# Mutating a minibinder against peptidyl-tRNA hydrolase

The binder covers a largely hydrophobic helix face, a neighbouring strand edge and the surrounding loops of peptidyl-tRNA hydrolase from Meliponini. It is a 71-residue minibinder that lays two helices against the target helix and runs a loop along the strand. All structures and outcomes here are computed predictions, not experimental measurements.

Target sequence: MKYRNKNQCGERKSNKSINPLINRRQPDPLQYVFYAILNTDLQMNQGIAAANIAIALMFLYNKLETNNVKCQYIDCWKRNGQRIIILKGYDHKHLKYLQEEVKFLALGTYVVRNKWNRNGTIKVLAVFGQKEYLQEVFEGLSYLR

Starting binder sequence: MKEKLILTKEEKELLKKGLDLKNPIVIYLLGYAIMNGDLSEISFDPEELEELYEKEKDAMEAFIDDAIIVN

Here is the predicted structure of the unmutated complex.
């Protein structure tokens, strides 16, 4: 009968654990990941690139960890292997394009820019979120070697 | 060619605190870069992290400390 359907789903007053089908989840772990996209047009040497990647990821991590809601996704990331994927971006325009593409998919982003200009060239784009949603945006990029 | 890092004070502090607290992001990235390791993907191994920290901590600290500070 439709009696069960109506009782559980539409109620606004307390929508926390409302949908029983969602609460009956299979025990699949959610895979959260950090991506870092390096602007290779800048030709940073490996040490400088690594430092800027670390800065971008650490600022993003701290931003998310101190957020009352998003910290739970950081906790999941910690339990699920703490994956970080580092990719090559072509140049500043490419990184801006990627930033826009993940704008509504990511749980958070952060950019590290050149320090000498007010709107300096992006050196690193850091992105955090579910790998399932993000991987399509980054599929064509080469890994940093 | 020996380029130096260019950091804000906040960025230098962030990296040094990460190193002092053995933050895996800092240790893996800087340690692998110093060893000319593969940076394509990082996944935690506590034994590898500790080995890398002990082996390269002085070099990582020196690299950060040698940075040019702006702002």
């Amino acid at each position: 009968m439709k009696y069960r359907n109506k009782n559980q789903c539409g109620e606004r007053k307390s929508n926390k654990s409302i949908n029983p089908l969602i609460n009956r989840r299979q025990p699949d772990p959610l895979q959260y990941v950090f991506y870092a996209i390096l602007n290779t047009d800048l030709q940073m040497n490996q040490g400088i690139a690594a430092a800027n990647i670390a800065i971008a990821l650490m600022f993003l991590y701290n931003k998310l960890e101190t957020n009352n809601v998003k910290c739970q996704y950081i906790d999941c990331w910690k339990r699920n292997g703490q994956r970080i994927i580092i990719l090559k971006g072509y140049d500043h325009k490419h990184l801006k394009y990627l930033q826009e593409e993940v704008k509504f998919l990511a749980l958070g982003t952060y950019v590290v820019r050149n320090k000498w200009n007010r709107n300096g060239t992006i050196k690193v784009l850091a992105v955090f979120g579910q790998k399932e949603y993000l991987q399509e945006v980054f599929e064509g990029l080469s890994y940093l070697r | 060619m020996k380029e130096k890092l260019i950091l804000t004070k906040e960025e230098k502090e962030l990296l040094k605190k990460g190193l002092d607290l053995k933050n895996p992001i800092v240790i893996y990235l800087l340690g692998y870069a110093i060893m000319n390791g593969d940076l394509s993907e990082i996944s935690f191994d506590p034994e590898e992290l500790e080995e890398l920290y002990e082996k390269e901590k002085d070099a990582m600290e020196a690299f950060i400390d040698d940075a040019i500070i702006v702002n």

Each step mutates the best design so far and is compared with it. Mutations are always in the binder, and target residues are identified as such.

## 1. Leu30→Lys

For the Leu30→Lys variant, predicted affinity declines sharply. Leu30, in helix 2, rests on target Ala50 and Ala51. Lysine finds no lasting contact, and binder Leu39 loses target Gln46. This small nonpolar patch probably cannot compensate for burying a charge. The starting design stays.

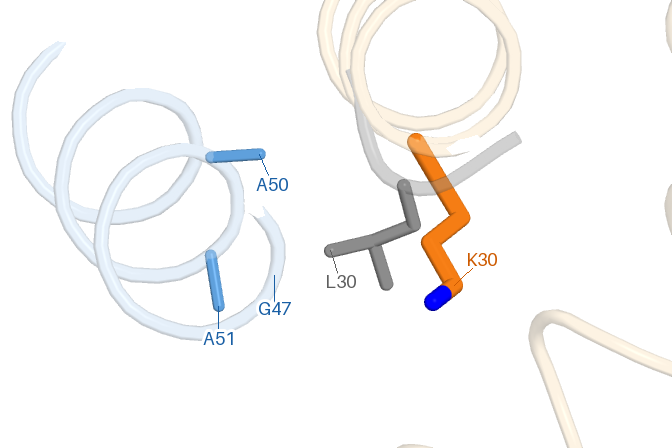
Leu30→Lys beside target Gly47, Ala50 and Ala51, with the old side chain gray, the new one orange and target residues blue. Here and below, any dashes link polar atoms that lie close in one sampled model; the discussion ignores those that don't recur across predictions.

## 2. Leu39→Tyr

In our computational screen, Leu39→Tyr is predicted to strengthen binding. This loop residue keeps its contacts with target Gln46 and Leu144, while adding target Ala50 and a hydrogen bond to the Gln46 backbone. Further along, binder Ser40 and Glu41 gain packing, and binder Phe44 forms a backbone hydrogen bond with target Gly81. The aromatic ring may seat the whole loop better. Tyr39 is carried forward.

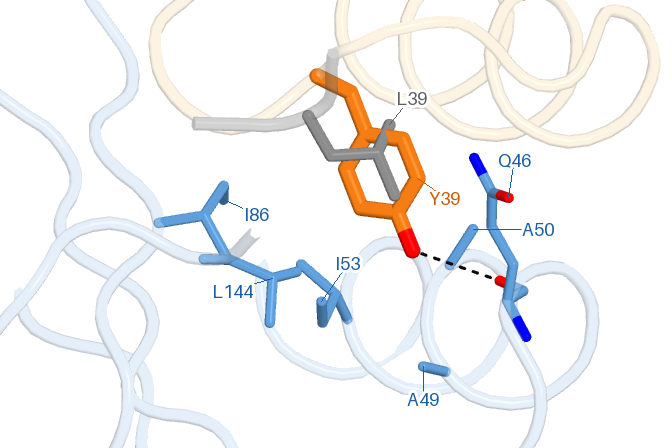
Leu39→Tyr among target residues including Gln46, Ala50 and Leu144.

## 3. Leu5→Phe and Leu15→Gln

Here Leu5→Phe with Leu15→Gln greatly lowers predicted binding. Leu5, in the N-terminal loop, covers target Ile48 and Ala51, and Leu15, in helix 1, meets target Ile55. The variant cannot be placed reliably, so its contacts are unknown. Crowding by the ring or a polar amide on a hydrophobic surface could be responsible. Both leucines stay.

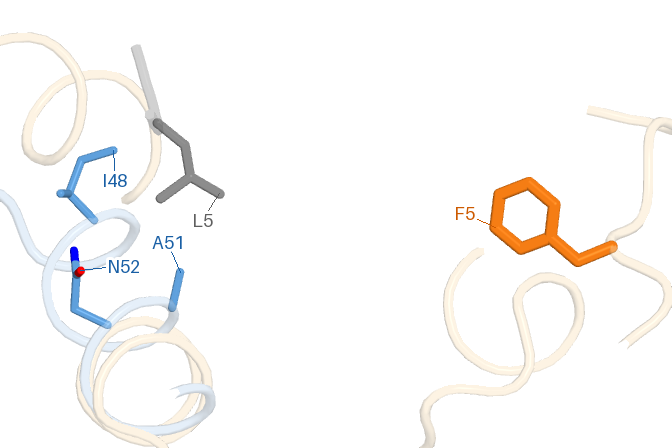
Leu5→Phe, overlaid on the earlier design's pose, near target Ile48, Ala51 and Asn52.

## 4. Thr8→Val and Glu11→Gly

For the variant with Thr8→Val and Glu11→Gly, computed affinity falls steeply. Loop residue Thr8 touches target Lys115, while Glu11, in helix 1, forms a salt bridge with that lysine and lies against target Ile55 and Phe59. These contacts all but vanish, and binder Ile6, Glu10 and Ile25 also lose packing. Glycine may additionally destabilize the helix, though the mutations' effects cannot be separated. Neither is kept.

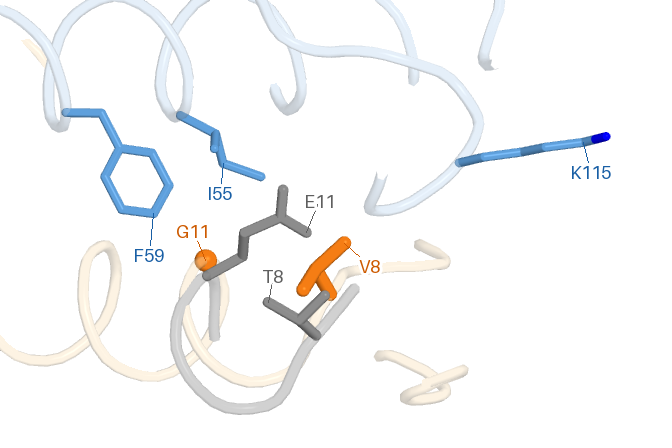
Glu11→Gly and Thr8→Val with target Ile55, Phe59 and Lys115.

## 5. Ser40→Gly

Ser40→Gly is predicted to weaken binding. This loop position retains its backbone hydrogen bond with target Ile86 but no longer rests against target Tyr143 and Leu144. The missing side chain, added flexibility or both probably explain the decline. Ser40 stays.

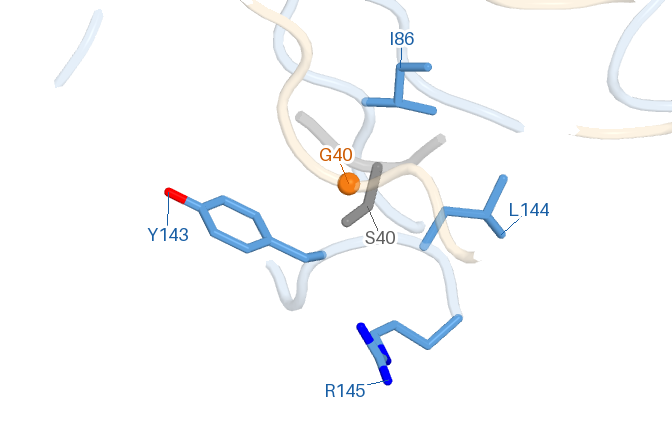
Ser40→Gly near target Ile86, Tyr143 and Leu144.

## 6. Pro24→Ile and Ile27→Val

Here Pro24→Ile with Ile27→Val raises modelled binding. Both lie in helix 2. Ile24 settles against target Gln82, which proline only grazes, while position 27 has no persistent target contact before or after. The gain could reflect how the helix forms or packs within the binder, and neither mutation can be credited alone. Both are carried forward.

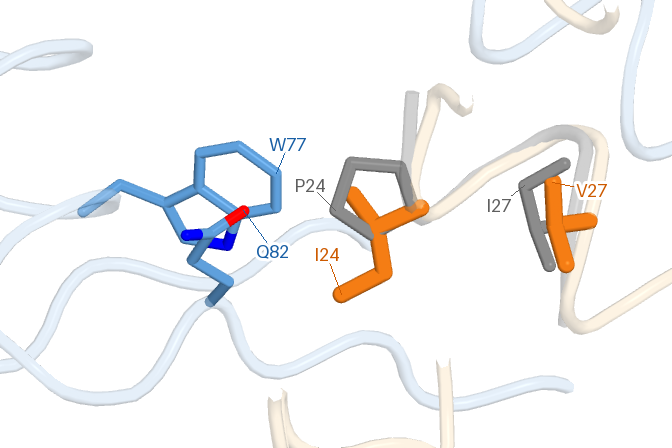
Pro24→Ile and Ile27→Val with target Trp77 and Gln82.

## 7. Ile24→Val

For the Ile24→Val variant, predicted affinity holds about steady. The shorter side chain only brushes target Gln82 and Ile84, while binder Ile25 gains contact with target Trp77. Close packing from position 24 therefore seems dispensable. The best design so far keeps Ile24.

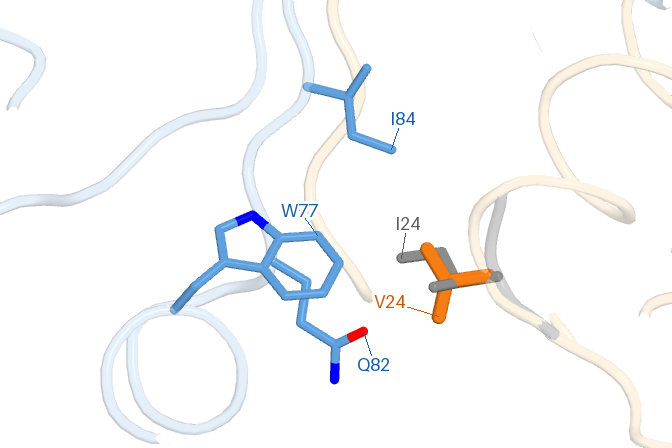
Ile24→Val beside target Trp77, Gln82 and Ile84.

## 8. Ala33→Val

In the screen, Ala33→Val is predicted to weaken binding. Ala33, in helix 2, sits against target Gln46, and valine also reaches target Ala50. However, binder Gly37 and Tyr39 lose their hydrogen bonds to target Gln46, and Tyr39 loses target Ala50. The larger side chain appears to crowd the adjoining loop. Ala33 stays.

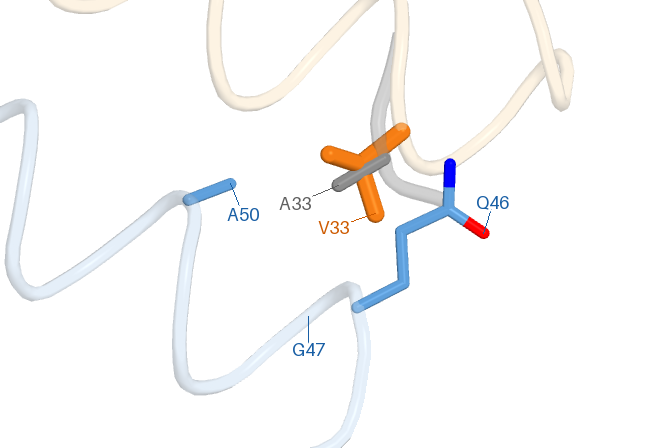
Ala33→Val with target Gln46, Gly47 and Ala50.

## 9. Asn23→His and Tyr28→Ser

Here Asn23→His with Tyr28→Ser raises predicted binding. Just before helix 2, His23 keeps asparagine's contact with target Met58 and adds target Tyr61. Position 28, within that helix, has no stable target contact in either form. Binder Leu15, Ile25 and Ile42 gain packing against target Ala54, Tyr61 and Ile84, respectively, while binder Ile6 leaves target Trp116. The pair may help the binder settle more closely, but their individual shares are unknown. Both are carried forward.

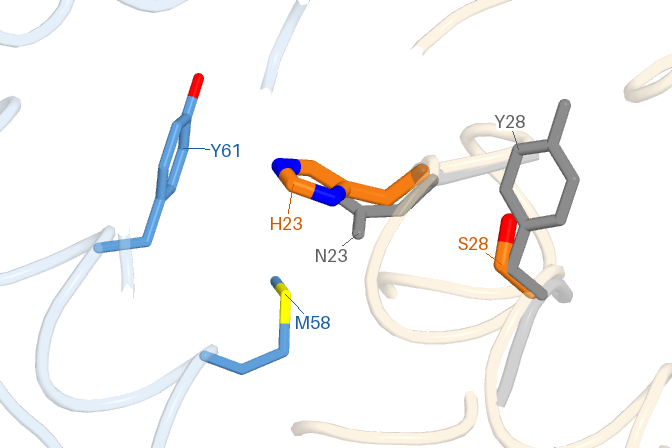
Asn23→His and Tyr28→Ser with target Met58 and Tyr61.

## 10. Ile25→Leu and Tyr39→Ile

With Ile25→Leu and Tyr39→Ile, computed affinity declines sharply. In helix 2, Leu25 gives up target Ala54 and reaches target Trp77 and Ile84. Ile39 loses both the packing and the hydrogen bond to target Gln46. Binder Leu15 and Leu29 also lose contacts, as does the Phe44 backbone. Removing the ring is a plausible cause, but the shift at position 25 may matter too. Neither mutation is kept.

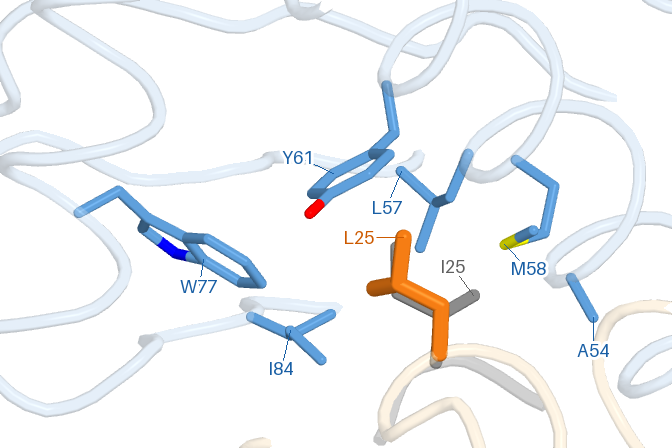
Ile25→Leu among target Ala54, Leu57, Met58, Tyr61, Trp77 and Ile84.

## 11. Ala33→His

Ala33→His is predicted to weaken binding. Histidine retains target Gln46 and adds target Gly47, and binder Glu41 gains target Ile85. However, binder Leu29 and Ile42 lose their packing against target Ile86 and Ile84. As with valine, extra bulk here seems to disturb other contacts. Ala33 stays.

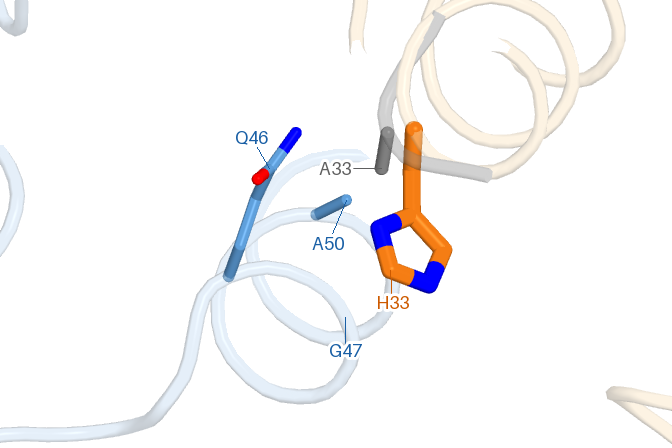
Ala33→His beside target Gln46, Gly47 and Ala50.

## 12. Glu3→Gln and Asp38→Asn

Here Glu3→Gln with Asp38→Asn keeps modelled binding roughly steady. Glu3 hydrogen-bonds to target Asn45 and touches target Ile48, whereas Gln3 engages target Gln43, Met44 and Asn45. Asn38 gives up the salt bridge to target Arg145, and binder Ser40 trades packing against target Leu144 for a hydrogen bond to its backbone. These loop charges may contribute little, or the new contacts may offset their loss. Neither mutation is kept.

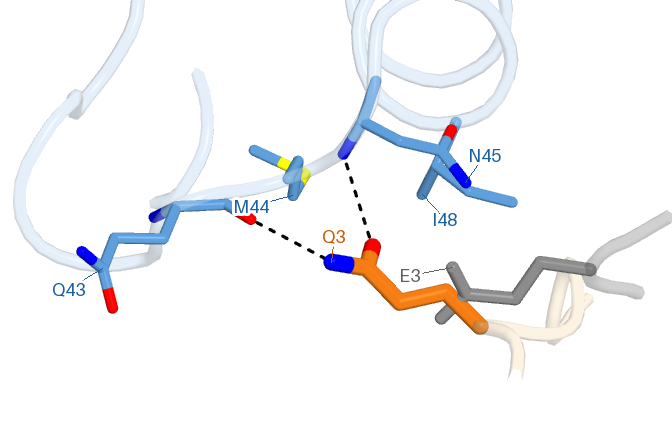
Glu3→Gln near target Gln43, Met44, Asn45 and Ile48.

## 13. His23→Ser and Ser40→Ala

For the variant with His23→Ser and Ser40→Ala, predicted affinity is about the same. Ser23 loses target Tyr61 and only skims target Met58, while binder Ile24 gains target Trp77, so histidine's contacts appear nonessential. Unlike glycine, Ala40 preserves packing against target Tyr143 and Leu144, suggesting that a methyl group is enough. His23 and Ser40 stay.

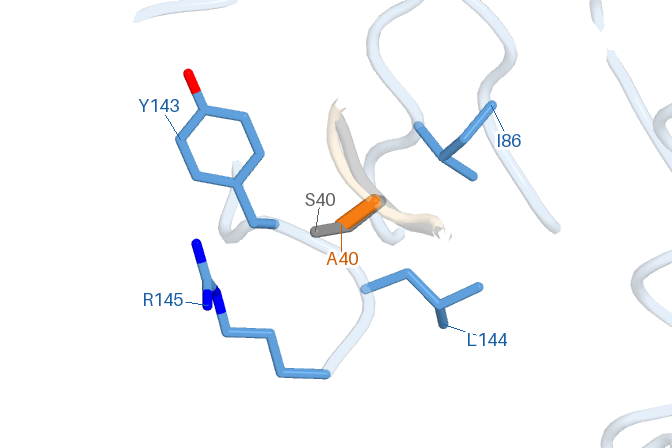
Ser40→Ala with target Ile86, Tyr143 and Leu144.

## 14. Ile24→Phe and Tyr39→Phe

Together, Ile24→Phe and Tyr39→Phe are predicted to leave binding essentially unchanged. Phe24 extends beyond target Gln82 to target Trp77 and Ile84. Phe39 lacks the hydrogen bond but keeps the ring's packing and adds target Ile86. Elsewhere, packing is both gained and lost. The ring may matter more than the hydroxyl, although Phe24 could be masking a cost. Neither mutation is kept.

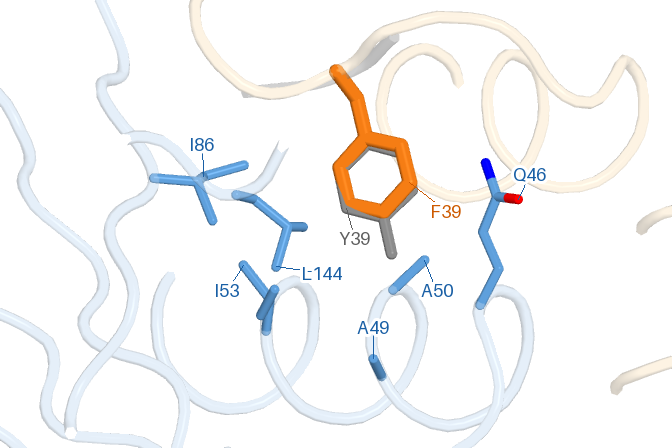
Tyr39→Phe among target residues including Gln46, Ala50, Ile86 and Leu144.

## 15. Met1→Trp

Here Met1→Trp keeps computed binding about level. The N-terminal methionine has no lasting target contact, whereas tryptophan lies against target Gly47. A contact from a presumably mobile chain end may be worth little. Met1 stays.

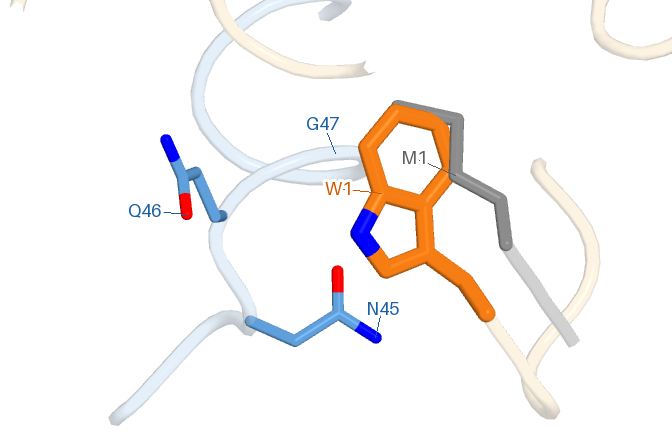
Met1→Trp near target Asn45, Gln46 and Gly47.

## 16. Leu7→Met

For the Leu7→Met variant, predicted affinity hardly changes. Loop residue Leu7 grazes target Ile55 and Lys115, and methionine grazes only the former, so the position seems peripheral. Binder Tyr39 gains a hydrogen bond to the target Ala50 backbone without evident benefit. Leu7 stays.

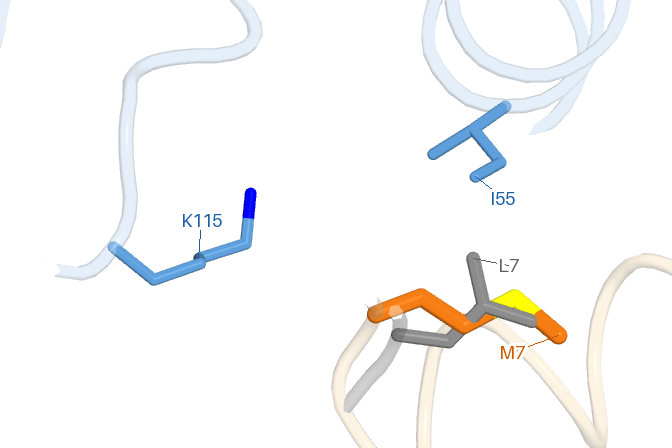
Leu7→Met beside target Ile55 and Lys115.

## The resulting design and what the predictions favor

The best design overall comes from step 9 and carries Asn23→His, Pro24→Ile, Ile27→Val, Tyr28→Ser and Leu39→Tyr. Its predicted binding is far better than that of the starting design, and its interface is modelled with confidence.

Final binder sequence: MKEKLILTKEEKELLKKGLDLKHIIVVSLLGYAIMNGDYSEISFDPEELEELYEKEKDAMEAFIDDAIIVN

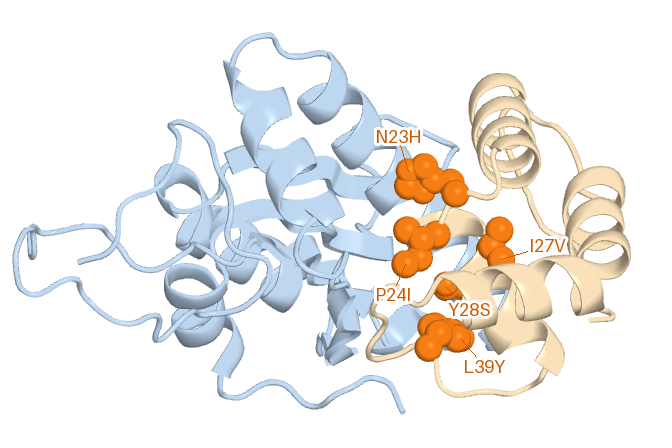
The final complex, with the target pale blue, the binder pale orange and side chains that differ from the start as orange spheres.

Along the target helix, the predictions favor hydrophobic cover from binder Leu5, Leu14, Leu15, Ile25, Val26, Leu29 and Leu30, with Thr8 and Glu11 engaging target Lys115 alongside. Of these, only Leu30 is tested alone, and the rest are supported by paired mutations or modelled contacts. Near target Gln46, the predictions favor an aromatic ring at binder position 39 and a small alanine at 33. The loop that pairs with the target strand does best with serine, or apparently alanine, at position 40. Binder positions 1, 3, 7, 23, 24 and 38 appear more tolerant.

The predictions disfavor lysine at binder position 30, extra bulk at 33 and glycine at 40, as well as the pairs Phe5 with Gln15, Val8 with Gly11, and Leu25 with Ile39. An added contact is not enough in itself, and the favored designs also preserve the central hydrophobic packing and the loop's backbone hydrogen bonds.